The target was a MntA family adenylyltransferase antitoxin from a type VII toxin-antitoxin system of Gammaproteobacteria.

Target sequence: MPQSGQATENATLQAVRALLPALVAQGVSTVIVFGSAARNALHFDSDLDIAVQLAQPLCLAKRQQLIELLTLATGRAIDLIDLRTVGEPLRGQILHTGIRLHGSTEDYANIMQKHVYDMEDFMPYVARLHQERQKAWLK

Starting nanobody, numbered sequentially rather than by an antibody scheme: QVQLVESGGGLVQAEGSLRLSCLVSGDISSSAIMGWYRQAPGKQREFVARIFGDLPPLYADSVRGRFTISKDNSKKTLYLQMGSLQPEDTAVYYCRLFFSEMYWGQGTQVTVSS

This is the structural model for those sequences.
């Protein structure tokens, strides 16, 4: 499907797309923008919420390097999330509301599979809790 | 494998102008971010300006309207044209390049007398 020529990406997304080759050279394999940038709801002082995946969990030095690159490219403060270590409910929010700017279908499917697995373990507990509350109402 | 050499610093009176140059040795990726930072004695190094592909240049608020960043790809040189200089612009100015590696130049001193 062709992209609309009338609706241009916001300048922040354009800057992240332009930075993708440098991010890949730094070892980044997946890039997902989420939060206000993904909803096209940025204000001039909004942070950029962005999730990345590398071959290893982010160490402090690599995290600082990526934040600096993203800050320079976008002019914004960066909230950088590591997809290898992120938990729920944030992982689900990133997957459901984020814009994937880079990444293989295989890597994305693996992250989604982990999300679904964790929710399947959690959902039966939530269902039992609701069932017990219903029993209390009926006495 | 990339080296950055700044030049063009010096002593200048307030309201004066200088143009800094940064010569880049080696090939520059079109996706590299190039920029200028500065550090006054006893202060943290701070961002001044960056140029990135076809995007509009980005400037620190303190220099917007007075400084202009540009590059000449044929000469492999990054420039910072500094106008309306004030004593608070006194600092060592550093060129920086970001891509697969992050590089700094050695710096060039700019001193603005009142």
């Amino acid at each position: 499907m062709p992209q609309s020529g009338q609706a241009t990406e916001n300048a922040t997304l354009q800057a992240v797309r332009a930075l993708l080759p440098a991010l890949v050279a730094q070892g980044v394999s997946t890039v997902i923008v989420f939060g206000s940038a993904a909803r096209n709801a940025l204000h001039f002082d909004s942070d950029l919420d962005i999730a990345v995946q590398l071959a290893q969990p982010l160490c402090l030095a690599k995290r600082q390097q990526l934040i600096e690159l993203l800050t320079l490219a976008t002019g914004r403060a960066i909230d950088l999330i590591d997809l290898r270590t992120v938990g729920e409910p944030l992982r689900g929010q990133i997957l459901h509301t984020g814009i994937r700017l880079h990444g293989s279908t295989e890597d994305y499917a693996n992250i989604m599979q982990k999300h679904v697995y964790d929710m399947e373990d959690f959902m039966p507990y939530v269902a039992r809790l609701h069932q017990e509350r219903q029993k209390a109402w009926l006495k | 494998q990339v080296q950055l050499v700044e030049s063009g610093g010096g002593l200048v009176q307030a309201e004066g102008s200088l143009r800094l140059s940064c010569l880049v040795s080696g090939d520059i990726s079109s996706s590299a971010i190039m920029g200028w930072y500065r550090q006054a004695p006893g202060k943290q190094r701070e961002f001044v300006a960056r140029i990135f592909g076809d995007l509009p240049p980005l400037y620190a608020d303190s220099v917007r309207g007075r400084f202009t960043i540009s590059k000449d790809n044929s000469k492999k040189t990054l420039y910072l044209q500094m106008g309306s200089l004030q004593p608070e612009d006194t600092a060592v100015y550093y060129c920086r390049l970001f891509f697969s590696e992050m590089y700094w130049g050695q710096g060039t001193q700019v001193t603005v007398s009142s």

All structures and binding outcomes here were predicted from modeled complexes, not measured.

## Round 1: F52H

According to the prediction, the F52H variant bound far worse than the starting design. In the binder's CDR2, F52 had rested against target A18, L19 and A73, whereas the histidine variant could not be placed reliably. A smaller, more polar ring was probably a poor match for this hydrophobic patch.

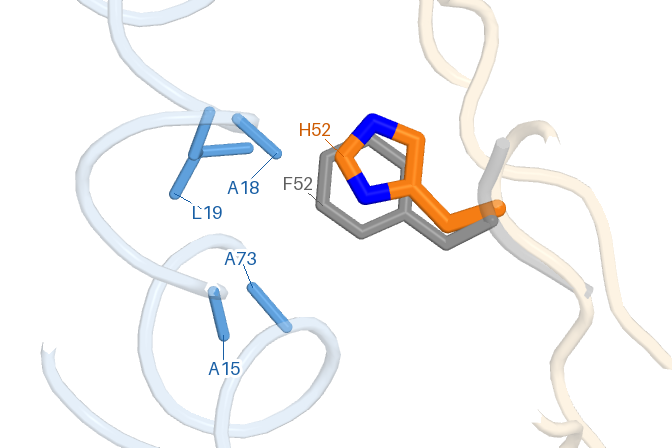
F52H overlaid on the earlier pose near target A15, A18, L19 and A73, with the old side chain gray, the new one orange and target residues blue. Only one of the repeated predictions is pictured each time, with dashes for its possible hydrogen bonds; the text follows the consensus of the predictions, so the two can differ.

## Round 2: I33L+R50I

With I33L+R50I, the binder was a far weaker predicted hit than the current lead, still the starting design. Its CDR1 residue I33 had touched target L19, L72 and A73, while R50 in CDR2 had hydrogen-bonded to the backbone of L72 and A73. No dependable complex emerged. Isoleucine's side chain cannot make those bonds, but the reshaping of position 33 may also have mattered.

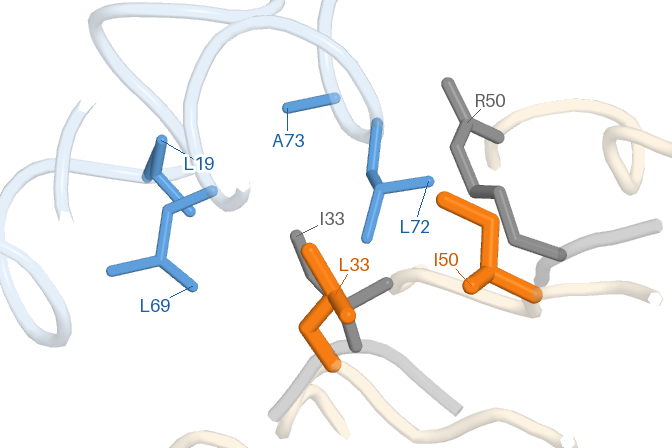
I33L+R50I beside target L19, L69, L72 and A73.

## Round 3: R96K

Following R96K, the binder was expected to bind about as strongly as before. Lysine at this CDR3 position kept arginine's salt bridge with target E68, suggesting that either positive side chain could serve. The current lead retained R96.

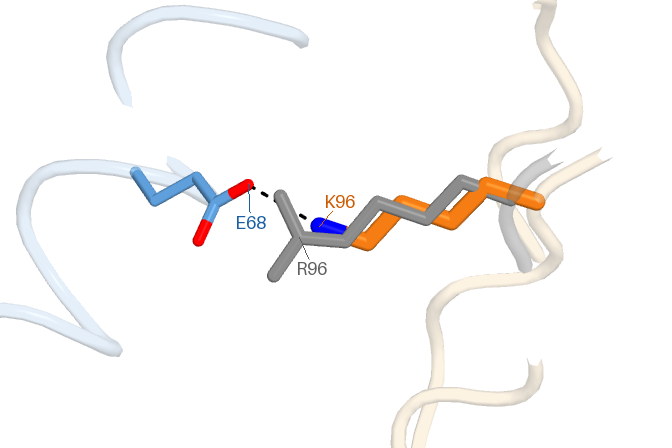
R96K beside target E68.

## Round 4: S31F+R50Q

The S31F+R50Q substitutions sharply reduced predicted affinity. The small CDR1 residue S31 had lain against target P21, and R50 had bonded to the target's backbone, but the variant's position was uncertain. This pair alone could not distinguish added bulk at 31 from the loss of arginine at 50.

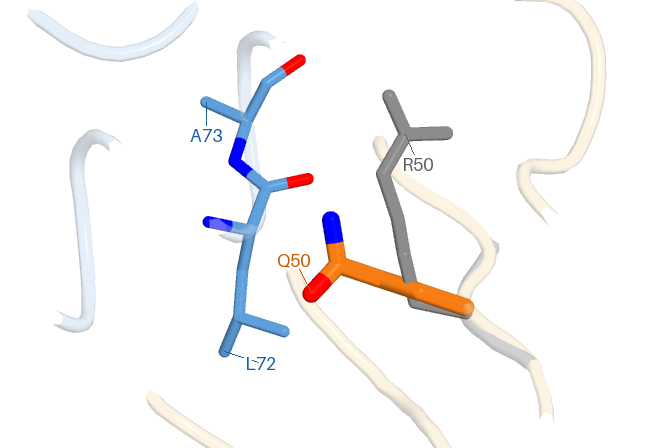
The R50Q substitution overlaid on the earlier pose near target L72 and A73.

## Round 5: R50M

When R50M was introduced, modeled binding weakened greatly, and no reliable binding arrangement was found. Methionine is long and flexible like arginine but has neither its charge nor its hydrogen-bond donors. Target L72 and A73 lie near the end of a helix, where backbone carbonyls are often free to accept such bonds, so length alone was apparently not enough.

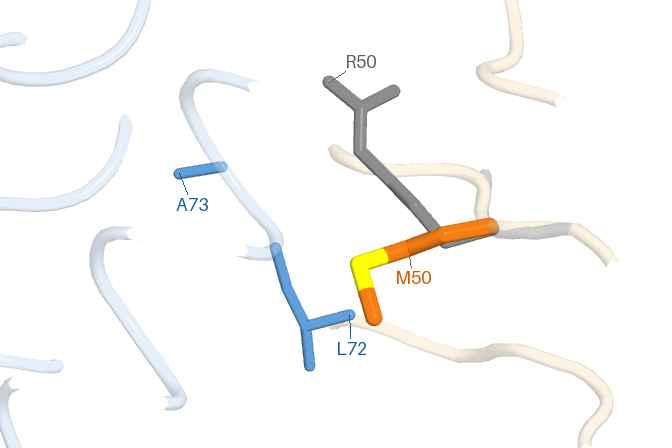
R50M overlaid on the earlier pose near target L72 and A73.

## Round 6: R50Q

The R50Q variant was predicted to bind far worse than the current lead, again without a well-defined complex. Glutamine can donate hydrogen bonds, but it is shorter than arginine and uncharged. Together with the methionine result, this suggested that binding the backbone of target L72 and A73 took reach and a charged donor. R50Q was also enough to account for round 4, leaving the effect of S31F unknown.

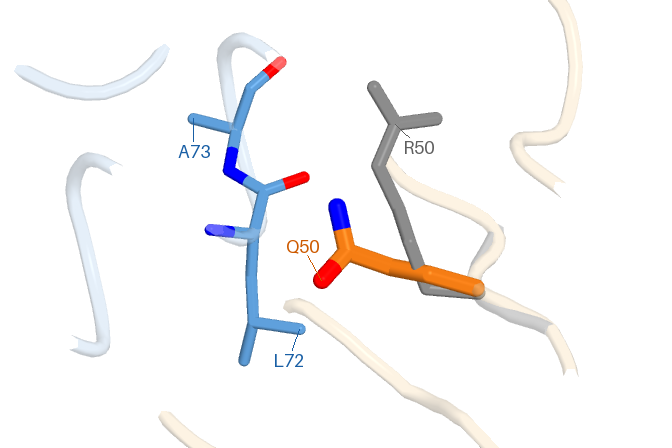
R50Q alone, overlaid on the earlier pose near target L72 and A73.

## Round 7: M102F

The binder with M102F was a stronger predicted hit and became the current lead. In CDR3, M102 had touched target Q65 and L69, while phenylalanine lay against E68, L69 and L72. Its broad ring plausibly covered the helix's two leucines better.

Other contacts shifted too. Binder Y37 reached target L72 and binder L55 reached Q14, while S31 lost target P21 and I33 lost L19 and A73.

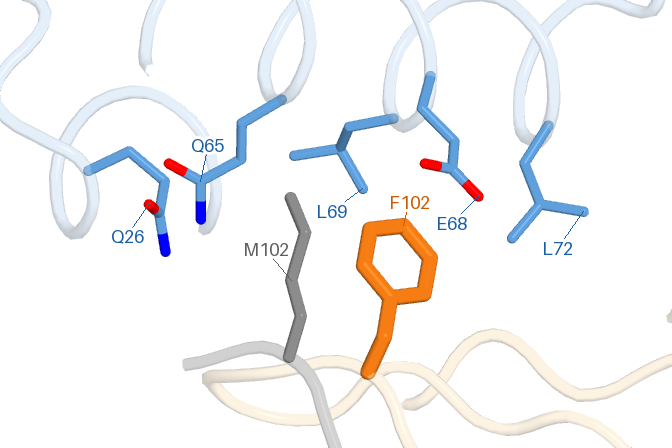
M102F beside target Q26, Q65, E68, L69 and L72.

## Round 8: S100G

Following S100G, computed binding was about as strong as before. The CDR3 serine had made a backbone hydrogen bond with target Q26, which glycine only grazed. That bond therefore seemed to contribute little, and the substitution was not kept.

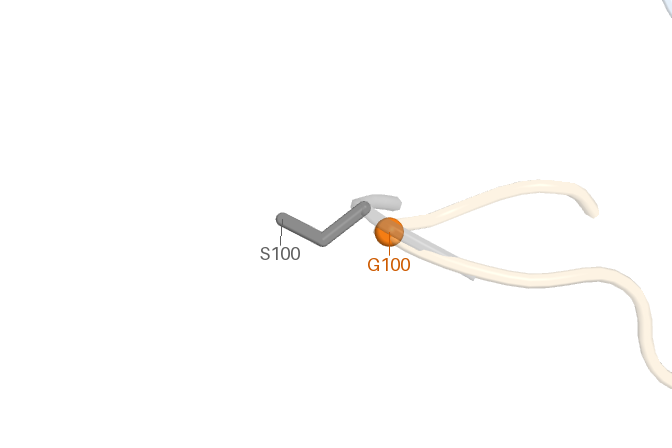
S100G, with no target residue close enough to be drawn.

## Round 9: F52W+P57N

The F52W+P57N substitutions enhanced predicted affinity, and both were carried forward. Tryptophan kept phenylalanine's contacts with target A18, L19 and A73 and added A15, as might be expected of a larger ring lying over small alanines. Neither proline nor asparagine at CDR2 position 57 touched the target consistently. Tryptophan offered the more visible explanation, but P57N could have altered the loop, and neither was tested alone.

In the binder's framework, F47 gained target G75 and D61 gained target F44. Binder L55 lost A15, and S100 lost its bond to Q26.

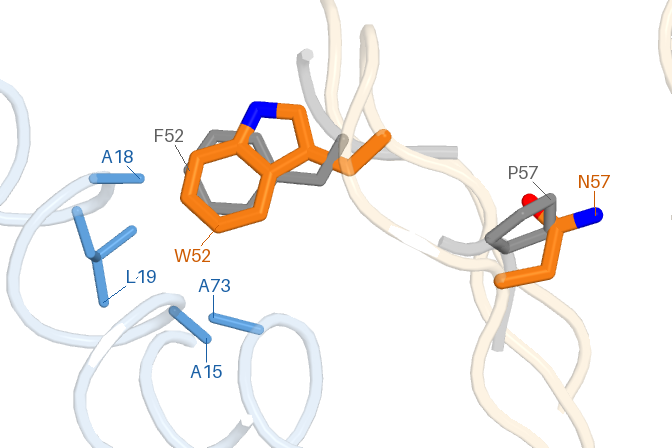
F52W+P57N beside target A15, A18, L19 and A73.

## Round 10: I33P+P56L

Once I33P+P56L was introduced, predicted binding fell steeply, and the variant had no trustworthy placement. Binder I33 had contacted target L72, while P56 in CDR2 had only brushed Q14. Adding one proline and removing another could have distorted either loop, so neither substitution could be singled out.

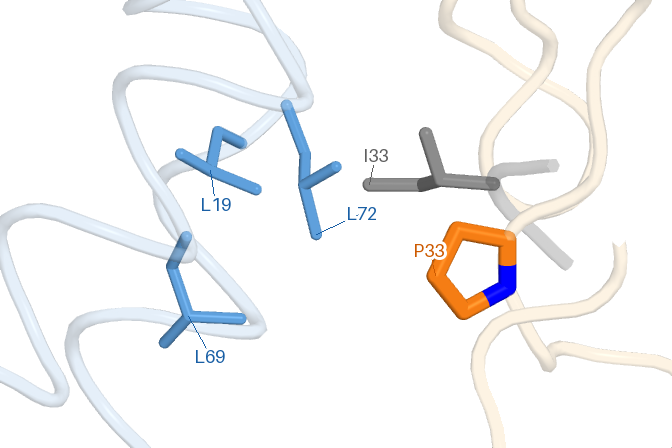
The I33P substitution beside target L19, L69 and L72.

## Round 11: L58A

According to the prediction, the L58A variant bound better than the current lead, and it took over that role. The CDR2 leucine had pressed against target T74, whereas alanine barely reached T74 and G75. Elsewhere, binder F47 regained target L72, R50 recovered its bond to the L72 backbone, and L55 returned to A15. Trimming this side chain may have let its neighbors settle more snugly around the end of the target helix.

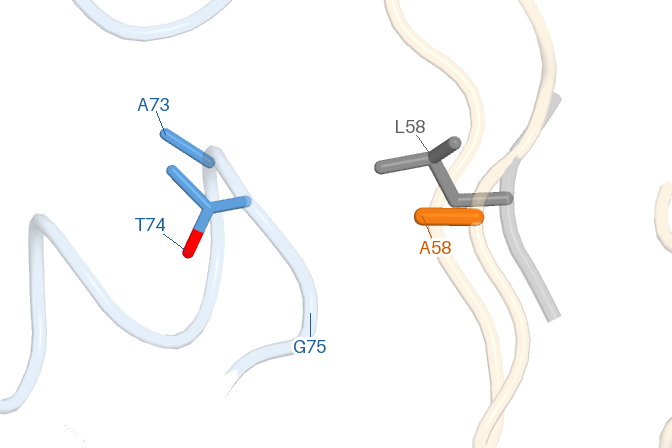
L58A beside target A73, T74 and G75.

## Round 12: F98N

With F98N, the binder was a much weaker predicted hit than the current lead. F98 in CDR3 had spanned target A22 and L69, but asparagine managed only a glancing contact with L72. Binder F99 picked up target L19 and L69, while F102 lost E68, L69 and L72. The ring at 98 thus appeared both to cover hydrophobic surface and to hold the rest of CDR3 in place.

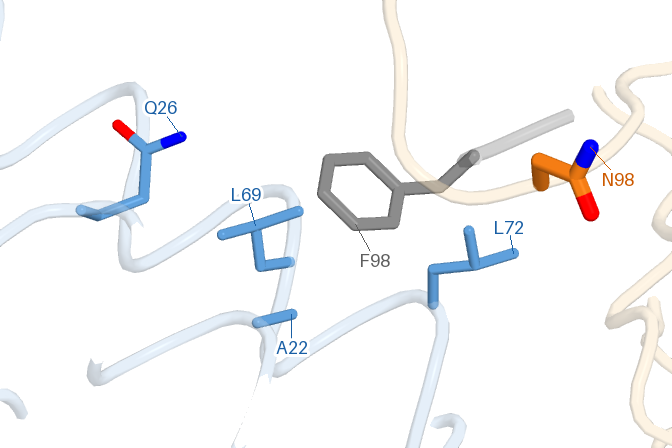
F98N beside target A22, Q26, L69 and L72.

## Round 13: F102K

Following F102K, the binder was expected to bind far more weakly. The phenylalanine had covered target E68, L69 and L72, and the lysine variant could not be positioned with confidence. Although E68 offered a possible charge partner, a charged side chain probably suited the two leucines poorly.

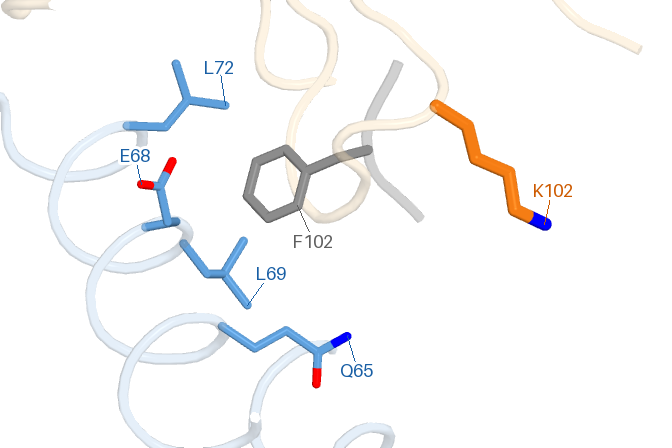
F102K overlaid on the earlier pose near target Q65, E68, L69 and L72.

## Round 14: F102Y

The F102Y substitution reduced predicted affinity, though less drastically than lysine had. Tyrosine stayed against target E68 and L69 and formed hydrogen bonds to the backbone of Q65 and L69, but it lost L72. The new bonds apparently did not repay the lost hydrophobic contact or the cost of burying a hydroxyl. F102 was retained.

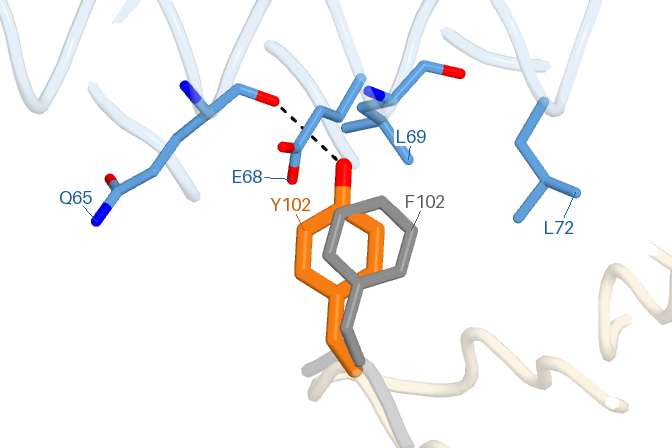
F102Y beside target Q65, E68, L69 and L72.

## Round 15: G35R+F98H

When G35R+F98H was introduced, modeled binding became far weaker, with no credible complex. G35 in CDR1 had sat just within reach of target L72, where arginine may have been too bulky. Histidine at 98 also put a smaller, more polar ring in place of the one spanning target A22 and L69. Either substitution could have been responsible.

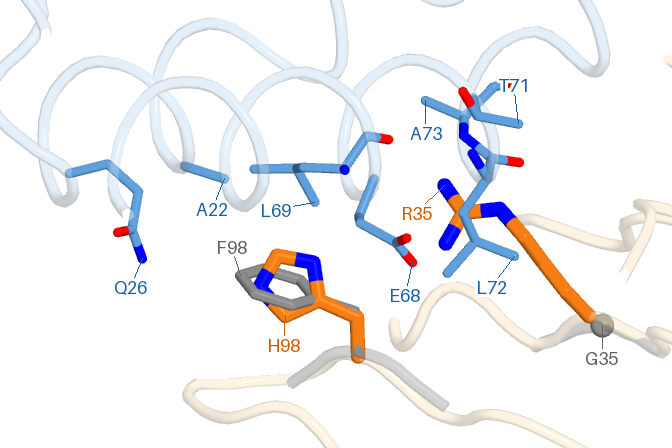
G35R+F98H overlaid on the earlier pose near target A22, Q26, E68, L69, T71, L72 and A73.

## Round 16: F98K

The F98K variant was predicted to bind far worse than the current lead, and its placement on the target was unresolved. Lysine put a flexible, charged chain where phenylalanine had met target A22 and L69. As with asparagine, the likely problem was the loss of a large hydrophobic face.

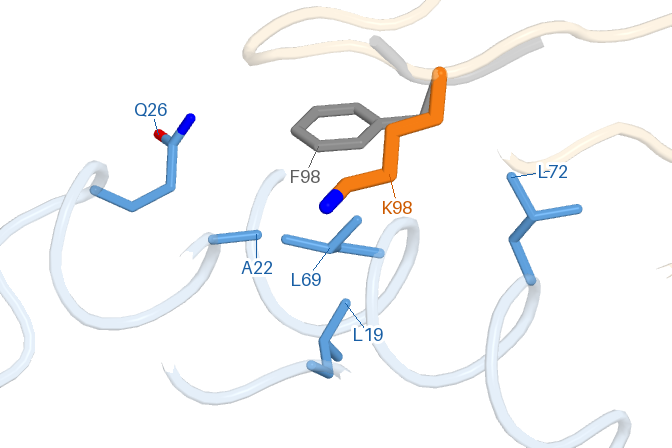
F98K overlaid on the earlier pose near target L19, A22, Q26, L69 and L72.

## Round 17: F98Y+E101K

The binder with F98Y+E101K was a predicted hit comparable to the current lead, and it was not adopted. Tyrosine kept target L69 but lost A22, while CDR3 position 101 made no lasting target contact with either charge. Unless the two effects offset each other, position 98 tolerated a hydroxyl as long as its six-membered ring remained.

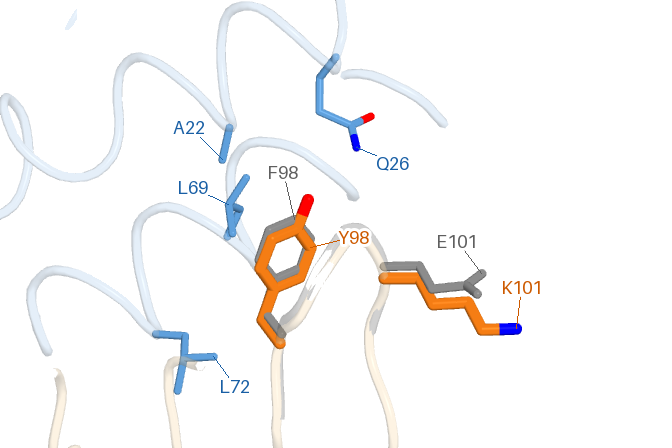
F98Y+E101K beside target A22, Q26, L69 and L72.

## The resulting design and the target's preferences

The best design came from round 11 and carried F52W+P57N+L58A+M102F. It was predicted to bind far better than the starting nanobody, with a confidently modeled interface.

Final sequence: QVQLVESGGGLVQAEGSLRLSCLVSGDISSSAIMGWYRQAPGKQREFVARIWGDLPNAYADSVRGRFTISKDNSKKTLYLQMGSLQPEDTAVYYCRLFFSEFYWGQGTQVTVSS

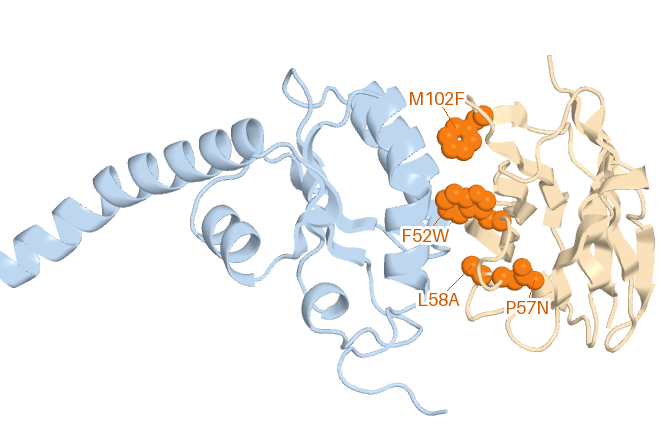
The whole final complex, with the target pale blue, the binder pale orange and side chains that differ from the start as orange spheres.

The predictions favored hydrophobic coverage of two target helices, one bearing A15, A18, L19 and A22 and the other L69, L72 and A73. Target L72 was the hub, met by binder I33, Y37, F47, R50 and F102. Three aromatic positions in the binder stood out. Position 52 did best with tryptophan, though only tested alongside P57N. Position 98 favored phenylalanine and seemed to accept tyrosine, while 102 preferred phenylalanine to methionine or tyrosine.

Two charged binder residues complemented this surface. R50 bonded to the backbone of target L72 and A73 and tolerated none of the replacements tried, whereas position 96 paired with target E68 as either arginine or lysine. At the edge, a small residue at 58 was favored over leucine, and 100 and 101 appeared permissive. Binder L55, P56 and D61 supplied outer contacts whose individual value was not isolated.

The predictions argued against replacing R50 and against putting histidine at 52, asparagine or lysine at 98, or lysine at 102. They also gave no support to trading hydrophobic contact with target L72 for extra hydrogen bonds.